Substitutions in an antibody Fv against a hemerythrin-like domain-containing protein

The target is a hemerythrin-like domain-containing protein from a Deltaproteobacteria bacterium.

Target sequence: MTSFDALESAHRDIVPRLQMLCDAVRDAGEKDQLVFFDEIRVRIEKAHSVDELLEPFMALSTSAFRGFAMNWESIAILDEVLETSSHISEILARGEETVH

Starting Fv, numbered sequentially along each chain: VH: EVQLVESGGGLVQPGGSLRLSCAASGFTFSNSRIHWVRQAPGKGLEWVAYILTKYGLTSYADSVKGRFTISADTSKNTAYLQMNSLRAEDTAVYYCARPDYDDDGNIRGVYWGQGTLVTVSS VL: DIQMTQSPSSLSASVGDRVTITCRASQSIDNRLAWYQQKPGKAPKLLIYSASTLQSGVPSRFSGSRSGTDFTLTISSLQPEDFATYYCQQQRLTRWTFGQGTKVEIK

Predicted structure:
């Protein structure tokens, strides 16, 4: 049985989707959205431990309260990002990452 | 006029493969959301997958994840559904569908193709 | 994923009757709910989007409403051409989900 690696999953699955989101919001000319999501992308990309994922995952989970007016492309990409980060967060909350 | 035309359905044995096509016209295919939705005989509608053609982002229903692959060729205005490891429960009419959006990002319409039948039987 | 619970699974009614079909979402979907009509051998036809907005070309006897996570399709005076199966669909998430359908039969 292979243990779950939350850091690798975040780098492999979330960072590319956040890059797609950043590209979509940049194409839309949404500077505030771009700054917000790109900062999260960078924090996750540069994380070296699970503890460093906590703040960027919190920022993602609360992004709906920022009042962003997002177009349909950006919403679809964000939905995939949130679904992926929620899955990782659920595994971390259950402590399954450390079990063999 | 927006048109979606599915093709590639047919009879295939369990474990086999089939590729469906959705030929599109009348809209900007290179920046579109294309869905596949299926309906087993006498049953309801089941979402299968979507693709955002501009970004190449895909998503799949759990029932098909790992077996089906949605893709798009913007030079041919065509979306594809590659179906591998087919099972009897994959027997259905397969529709492609394209939502239309208002200025607020709400779906105000959905264009459907006519459907193509896939039968998985020994 | 968001589950859509649709009821009834079937009903019979006479021409002129008022018909009501309901869907409940397993979580908030705002007003992001569509209703479809499907006749045998045909693709689904969109009737209502955004819970209550009538699609162009759809007769005014069709209407939709929302109360929280409960959604209703109403046909105010059933016509013979309304024999069909009806589906709700949540559109809040890009991973669409449908109700199981309601078959409406004309007596």
């Amino acid at each position: 049985m292979t243990s779950f690696d939350a850091l690798e999953s975040a780098h492999r699955d979330i960072v590319p989707r956040l890059q797609m989101l950043c590209d979509a919001v940049r194409d839309a000319g949404e500077k505030d959205q771009l700054v917000f999501f790109d900062e999260i992308r960078v924090r996750i990309e540069k994380a070296h431990s699970v503890d460093e994922l906590l703040e960027p995952f919190m920022a993602l989970s609360t992004s709906a309260f920022r009042g962003f007016a997002m177009n349909w492309e950006s919403i679809a990409i964000l939905d995939e990002v949130l679904e992926t980060s929620s899955h990782i967060s659920e595994i971390l909350a259950r402590g399954e990452e450390t079990v063999h | 006029e927006v048109q979606l035309v599915e093709s590639g359905g047919g009879l295939v044995q369990p474990g086999g493969s089939l590729r469906l096509s959705c030929a599109a016209s009348g809209f900007t295919f290179s920046n579109s959301r294309i869905h596949w939705v299926r309906q087993a005989p006498g049953k309801g509608l089941e979402w299968v997958a979507y693709i955002l053609t501009k970004y190449g982002l895909t998503s799949y229903a759990d029932s098909v994840k790992g077996r089906f692959t949605i893709s798009a060729d913007t030079s041919k205005n065509t979306a594809y559904l590659q179906m591998n490891s087919l099972r009897a429960e994959d027997t259905a009419v397969y529709y492609c569908a394209r939502p239309d959006y208002d200025d607020d990002g709400n779906i105000r319409g959905v264009y459907w193709g006519q459907g193509t039948l896939v039968t998985v039987s020994s | 994923d968001i589950q859509m619970t649709q009821s009834p699974s079937s009903l019979s009614a006479s021409v002129g009757d008022r018909v009501t079909i309901t869907c409940r979402a397993s979580q908030s979907i705002d007003n992001r709910l569509a209703w479809y009509q499907q006749k045998p051998g045909k693709a689904p036809k969109l009737l209502i989007y955004s819970a209550s907005t009538l699609q162009s070309g759809v007769p005014s006897r069709f209407s939709g409403s929302r109360s929280g996570t409960d959604f209703t399709l109403t046909i105010s005076s059933l016509q013979p051409e309304d024999f069909a199966t009806y589906y709700c669909q949540q559109q809040r998430l890009t991973r669409w989900t449908f109700g199981q359908g309601t078959k409406v039969e004309i007596k």

All structures and outcomes here are computed predictions, and none has been tested by experiment.

Step 1. True or false: compared with the starting design, our first reference, heavy-chain Y55L changes binding very little. Prediction: false; binding deteriorates. Tyr55 in CDR-H2 lies against the target's Ala24, Glu73 and Ile77. With leucine, the complex cannot be modelled with confidence. Leucine is hydrophobic too, but it probably lacks the reach and the polar tip that suit this partly acidic patch.

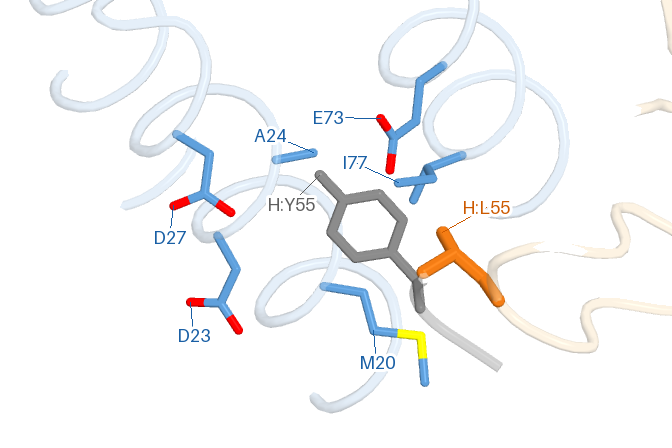
Heavy-chain Y55L near target Ala24, Asp27, Glu73 and Ile77, with the old side chain gray, the new one orange and target residues blue. These views use one predicted model apiece and draw its polar contacts as dashes; only those that persist from model to model count as bonds in the text.

Step 2. Can I order light-chain R95N without worrying about losing binding? Prediction: no, binding likely drops. Arg95 in CDR-L3 only grazes the target's Glu80 and Glu83, and the asparagine variant has no dependable placement. Charges attract without close contact, so a long, positive side chain may be useful near these two glutamates.

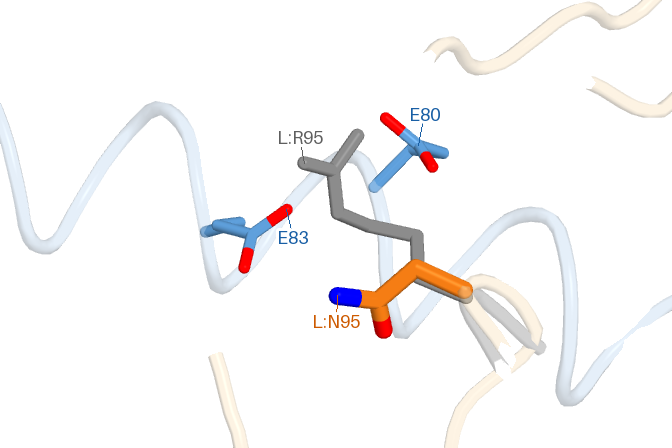
Light-chain R95N, with the two designs superimposed, near target Glu80 and Glu83.

Step 3. Statement: heavy-chain K54N would impair recognition of the target. True? Prediction: true, recognition would be impaired. Lys54 in CDR-H2 forms a salt bridge with the target's Asp27. Asparagine is shorter and neutral, so it cannot make that ion pair. This is a plausible cause, although the variant's position on the target is too uncertain to inspect.

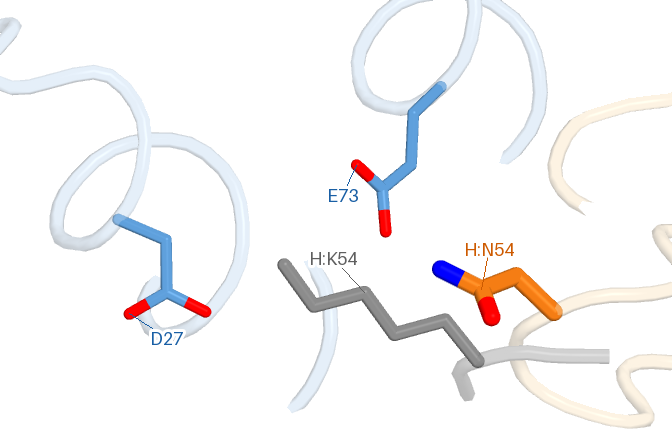
Heavy-chain K54N near target Asp27 and Glu73.

Step 4. Is binding lost with heavy-chain L52T? Prediction: yes, binding declines. Leu52 in CDR-H2 rests on the target's Ala76, and with threonine no convincing binding arrangement emerges. Alanine offers only a methyl group to pack against, and threonine may be too short to reach it.

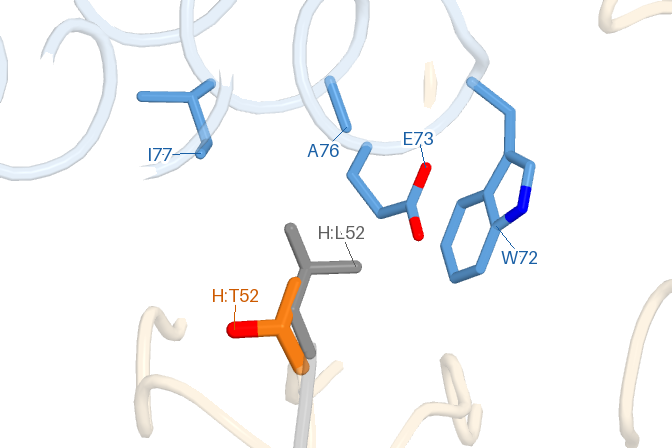
Heavy-chain L52T, with the two designs superimposed, near target Trp72, Glu73, Ala76 and Ile77.

Step 5. True or false: compared with the reference, heavy-chain L52V changes binding very little. Prediction: false; binding deteriorates. Leucine's contact with target Ala76 again gives way to an uncertain complex. Valine resembles threonine in shape but has no hydroxyl, so polarity alone is unlikely to explain step 4. Both are short and branch next to the backbone, which suggests that leucine's length and shape matter.

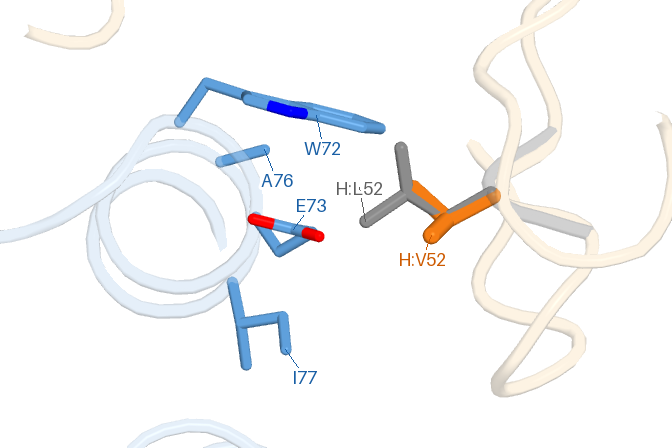
Heavy-chain L52V, with the two designs superimposed, near target Trp72, Glu73, Ala76 and Ile77.

Step 6. Can I order heavy-chain L57H without worrying about losing binding? Prediction: no, binding likely drops. Leu57 in CDR-H2 nestles against the target's Met20, Ile77 and Glu80, whereas the histidine variant cannot be placed reliably. A flat, polar imidazole is probably a poor match for the oily surface of methionine and isoleucine.

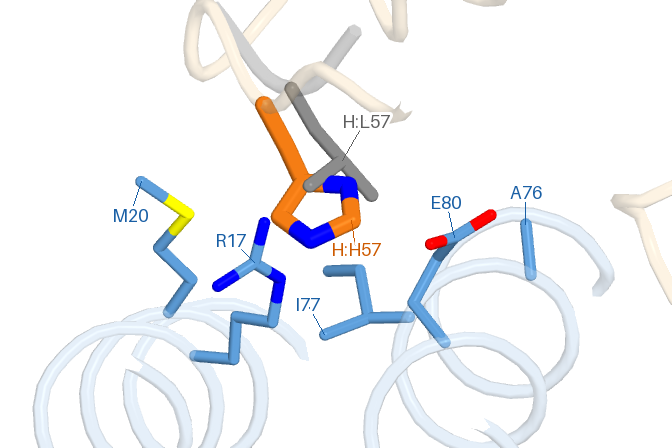
Heavy-chain L57H near target Met20, Ile77 and Glu80.

Step 7. Statement: heavy-chain Y101T would impair recognition of the target. True? Prediction: not true; recognition would improve greatly. Tyr101 in CDR-H3 leans on the target's Trp72, which threonine only brushes. Other contacts shift: heavy-chain Leu52 moves from target Ala76 to Trp72, heavy-chain Tyr55 gains a hydrogen bond to target Asp27, and light-chain Leu93 meets target Asp79. The bulky tyrosine may have been keeping the other loops from settling. The Y101T design becomes the reference.

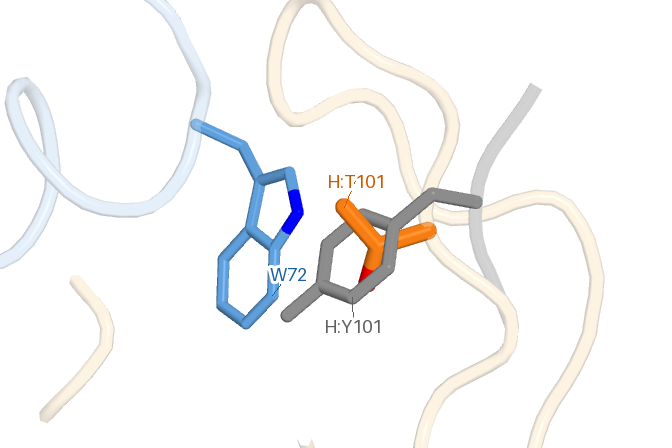
Heavy-chain Y101T, with the two designs superimposed, beside target Trp72.

Step 8. Is binding lost with light-chain R92Y? Prediction: yes, binding declines sharply. In the reference, Arg92 in CDR-L3 forms a salt bridge with the target's Asp79. Tyrosine hardly reaches that aspartate, and the neighboring light-chain Leu93 loses its contact with it too. The charge pair appears to hold this part of the loop against the target.

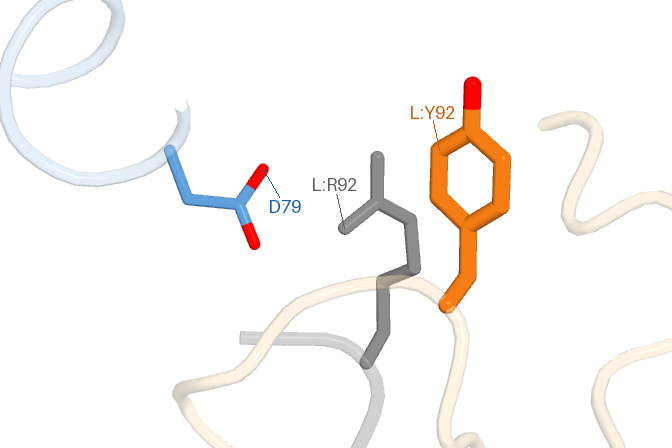
Light-chain R92Y beside target Asp79.

Step 9. True or false: compared with the reference, heavy-chain Y50R changes binding very little. Prediction: false; binding deteriorates severely. Tyr50 in CDR-H2 both presses against the target's Glu80 and hydrogen-bonds to it. Arginine could in principle pair with a glutamate, yet no trustworthy complex results. The site may need a rigid ring that holds its hydroxyl in place more than it needs an opposite charge.

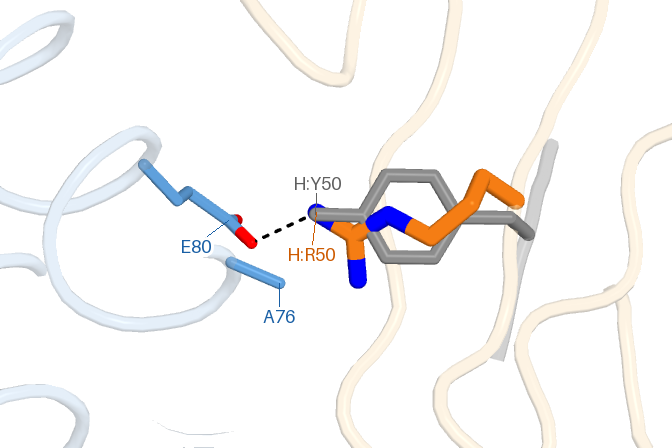
Heavy-chain Y50R near target Ala76 and Glu80.

Step 10. Can I order heavy-chain G105Y without worrying about losing binding? Prediction: yes, binding should hold steady. Gly105 in CDR-H3 makes only glancing contact with the target's Trp72, while tyrosine packs against it. There is evidently room for a ring, but the added contact brings no clear advantage, and the reference keeps its glycine.

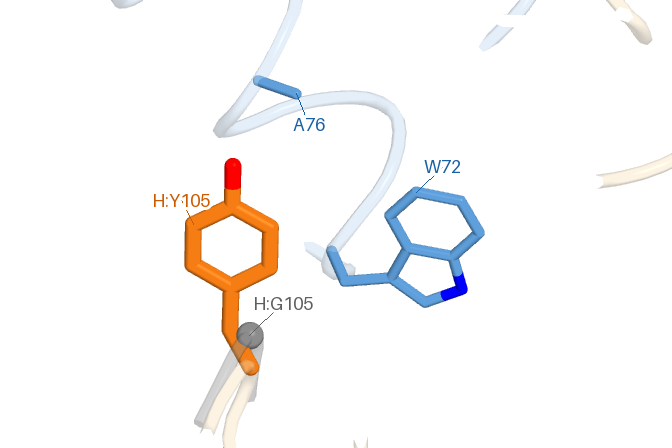
Heavy-chain G105Y near target Trp72 and Ala76.

Step 11. Statement: heavy-chain Y50K would impair recognition of the target. True? Prediction: true, recognition would be badly impaired. Removing Tyr50 takes away its packing and its hydrogen bond to target Glu80, and lysine leaves the docking uncertain. As with arginine, a flexible, positive side chain seems unable to stand in for the aromatic ring and its hydroxyl.

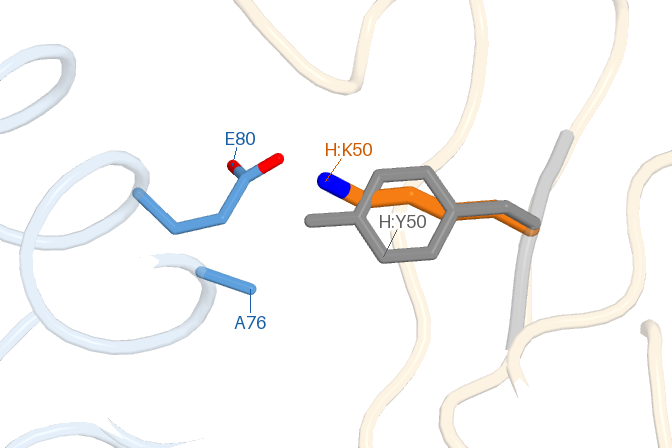
Heavy-chain Y50K, with the two designs superimposed, near target Ala76 and Glu80.

Step 12. Is binding lost with heavy-chain Y55F? Prediction: yes, binding declines steeply. Phenylalanine keeps tyrosine's contacts with the target's Ala24, Glu73 and Ile77, but loses the contact with Asp23 and the hydrogen bond to Asp27. Heavy-chain Tyr50 also stops packing against target Glu80. New salt bridges, from heavy-chain Lys54 to target Glu73 and light-chain Arg95 to target Glu80, do not compensate. Only a hydroxyl has been removed, which points to a need for a hydrogen-bond donor here.

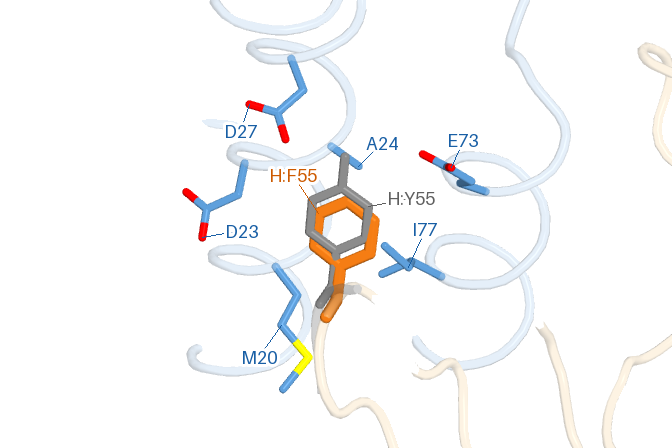
Heavy-chain Y55F near target Asp23, Ala24, Asp27, Glu73 and Ile77.

Step 13. True or false: compared with the reference, heavy-chain G56P changes binding very little. Prediction: false; binding deteriorates. Glycine and proline alike only skim the target's Met20, but their CDR-H2 neighbors rearrange. Heavy-chain Tyr55 leaves target Asp23 and Ala24, gaining contact with Met20 and a hydrogen bond to Glu73. Heavy-chain Lys54 pairs with that same glutamate, and heavy-chain Leu52 loses target Trp72. Proline probably distorts a turn that relies on glycine's backbone freedom.

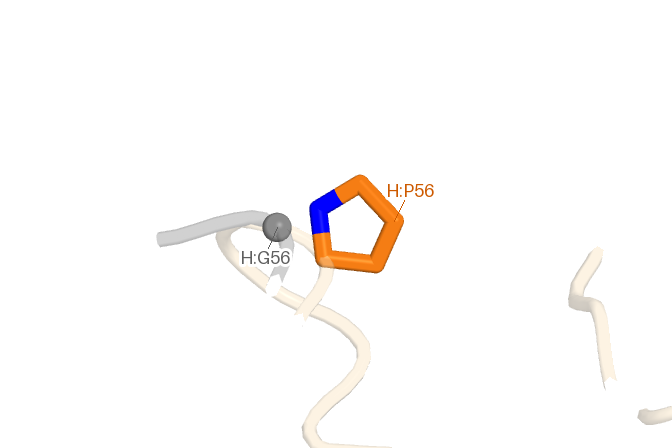
Heavy-chain G56P, with no target residue near enough to be drawn.

Step 14. Can I order heavy-chain F29D without worrying about losing binding? Prediction: yes, binding should improve. Neither phenylalanine nor aspartate at this CDR-H1 position touches the target consistently, so the contacts do not explain the gain. An indirect effect on loop shape is possible. This phenylalanine usually points into an antibody's core, so folding would be worth checking. F29D joins Y101T in the reference.

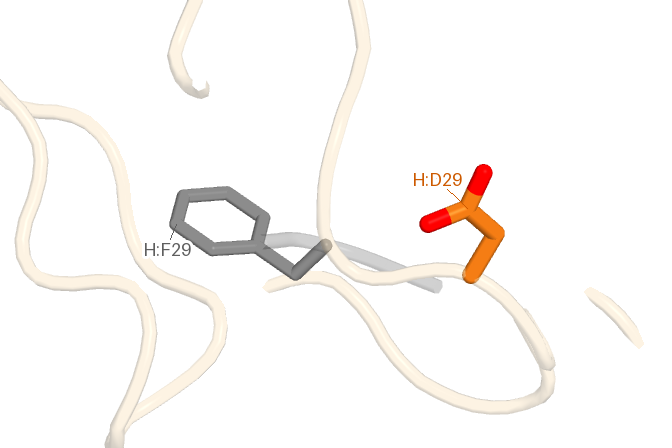
Heavy-chain F29D, with the two designs superimposed and no target residue near enough to be drawn.

Step 15. Statement: heavy-chain Y55W would impair recognition of the target. True? Prediction: not true; recognition stays steady. Tryptophan keeps tyrosine's contacts with the target's Asp23, Ala24, Glu73 and Ile77, and also covers Met20 and Asp27. Its hydrogen bond goes to Glu73 instead of Asp27, and heavy-chain Lys54 gains a salt bridge to that glutamate. Together with the leucine and phenylalanine results, this suggests that the site wants an aromatic ring bearing a donor. The reference retains tyrosine.

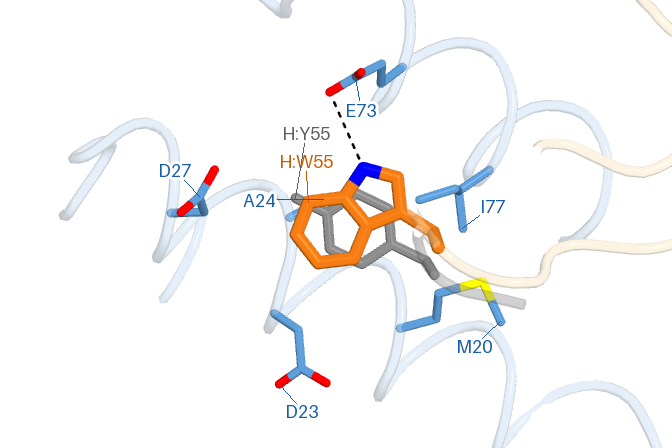
Heavy-chain Y55W near target Met20, Asp23, Ala24, Asp27, Glu73 and Ile77.

Step 16. Is binding lost with heavy-chain G56F? Prediction: yes, binding declines markedly. Despite its size, phenylalanine has the same faint contact with target Met20 as glycine, and the one new contact is between heavy-chain Leu52 and target Glu73. Neither accounts for the drop. Since proline is also unfavorable, the loop may need a backbone conformation that glycine adopts most easily.

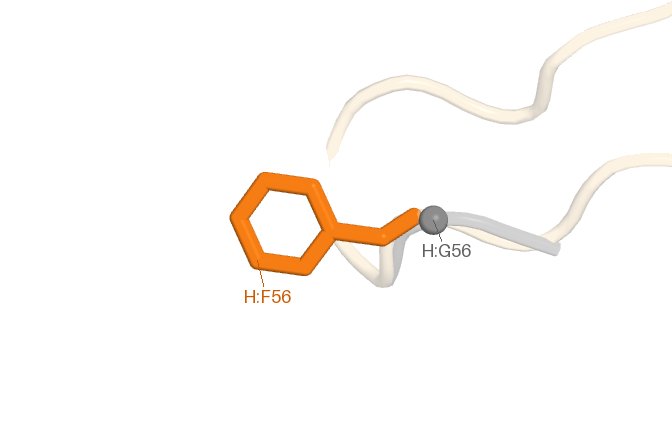
Heavy-chain G56F, with no target residue near enough to be drawn.

Step 17. True or false: compared with the reference, heavy-chain R33L changes binding very little. Prediction: false; binding improves. Both arginine and leucine at this CDR-H1 position lie against the target's Trp72. With leucine, heavy-chain Thr101 also closes onto that tryptophan, and heavy-chain Leu52 gains contact with target Glu73. A compact, nonpolar side chain may suit the indole ring and leave its neighbors room to approach. R33L is carried forward.

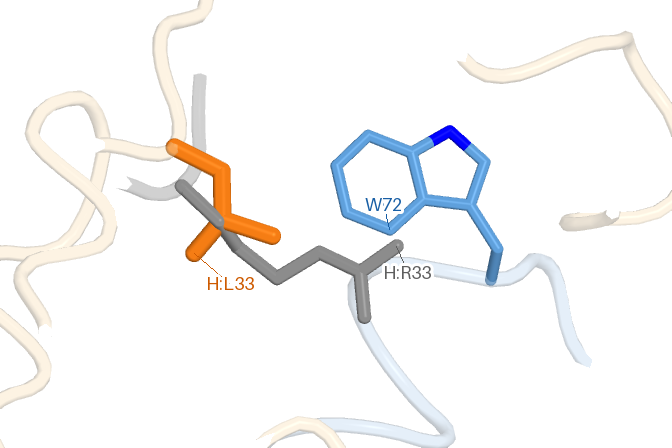
Heavy-chain R33L beside target Trp72.

The best design overall combines heavy-chain F29D, R33L and Y101T with the original light chain. It is predicted to bind far better than the starting Fv, and its interface is modelled with confidence.

Final Fv: VH: EVQLVESGGGLVQPGGSLRLSCAASGFTDSNSLIHWVRQAPGKGLEWVAYILTKYGLTSYADSVKGRFTISADTSKNTAYLQMNSLRAEDTAVYYCARPDTDDDGNIRGVYWGQGTLVTVSS VL: DIQMTQSPSSLSASVGDRVTITCRASQSIDNRLAWYQQKPGKAPKLLIYSASTLQSGVPSRFSGSRSGTDFTLTISSLQPEDFATYYCQQQRLTRWTFGQGTKVEIK

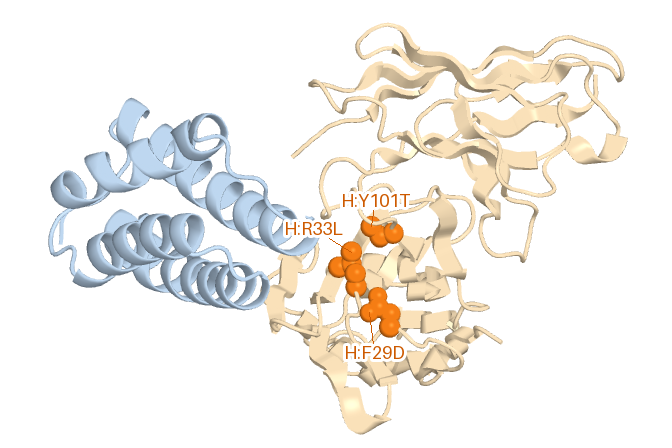
The final complex, with the target pale blue, the binder pale orange and the side chains that differ from the start as orange spheres.

What does this target want from a binder? It presents a helical face with hydrophobic residues set among acidic ones. Around its Trp72, the predictions favor modest side chains: heavy-chain Leu33, Leu52 and Thr101. They favor heavy-chain Leu57 over target Met20 and Ile77, and a donor-bearing aromatic, tyrosine or tryptophan, at heavy-chain position 55, where it spans target Ala24 and Ile77 and can reach a carboxylate.

For the acidic residues, the predictions favor heavy-chain Tyr50 and light-chain Arg95 at target Glu80, and light-chain Arg92 at target Asp79. They also favor heavy-chain Lys54, although its early salt bridge is not among the final contacts. Away from direct packing, they prefer heavy-chain Gly56 and, for unclear reasons, heavy-chain Asp29. Some modelled contacts remain untested: heavy-chain Ser59 hydrogen-bonds to target Glu80, heavy-chain Thr58 makes a backbone hydrogen bond to target Arg17, and light-chain Asp1 sits near the like-charged target Glu83.

In the heavy chain, the predictions argue against tyrosine at 101, short branched residues at 52, histidine at 57, side chains without a donor at 55, and proline or phenylalanine at 56. They favor keeping the positive charges that already face acidic residues, but not trading heavy-chain Tyr50 for another.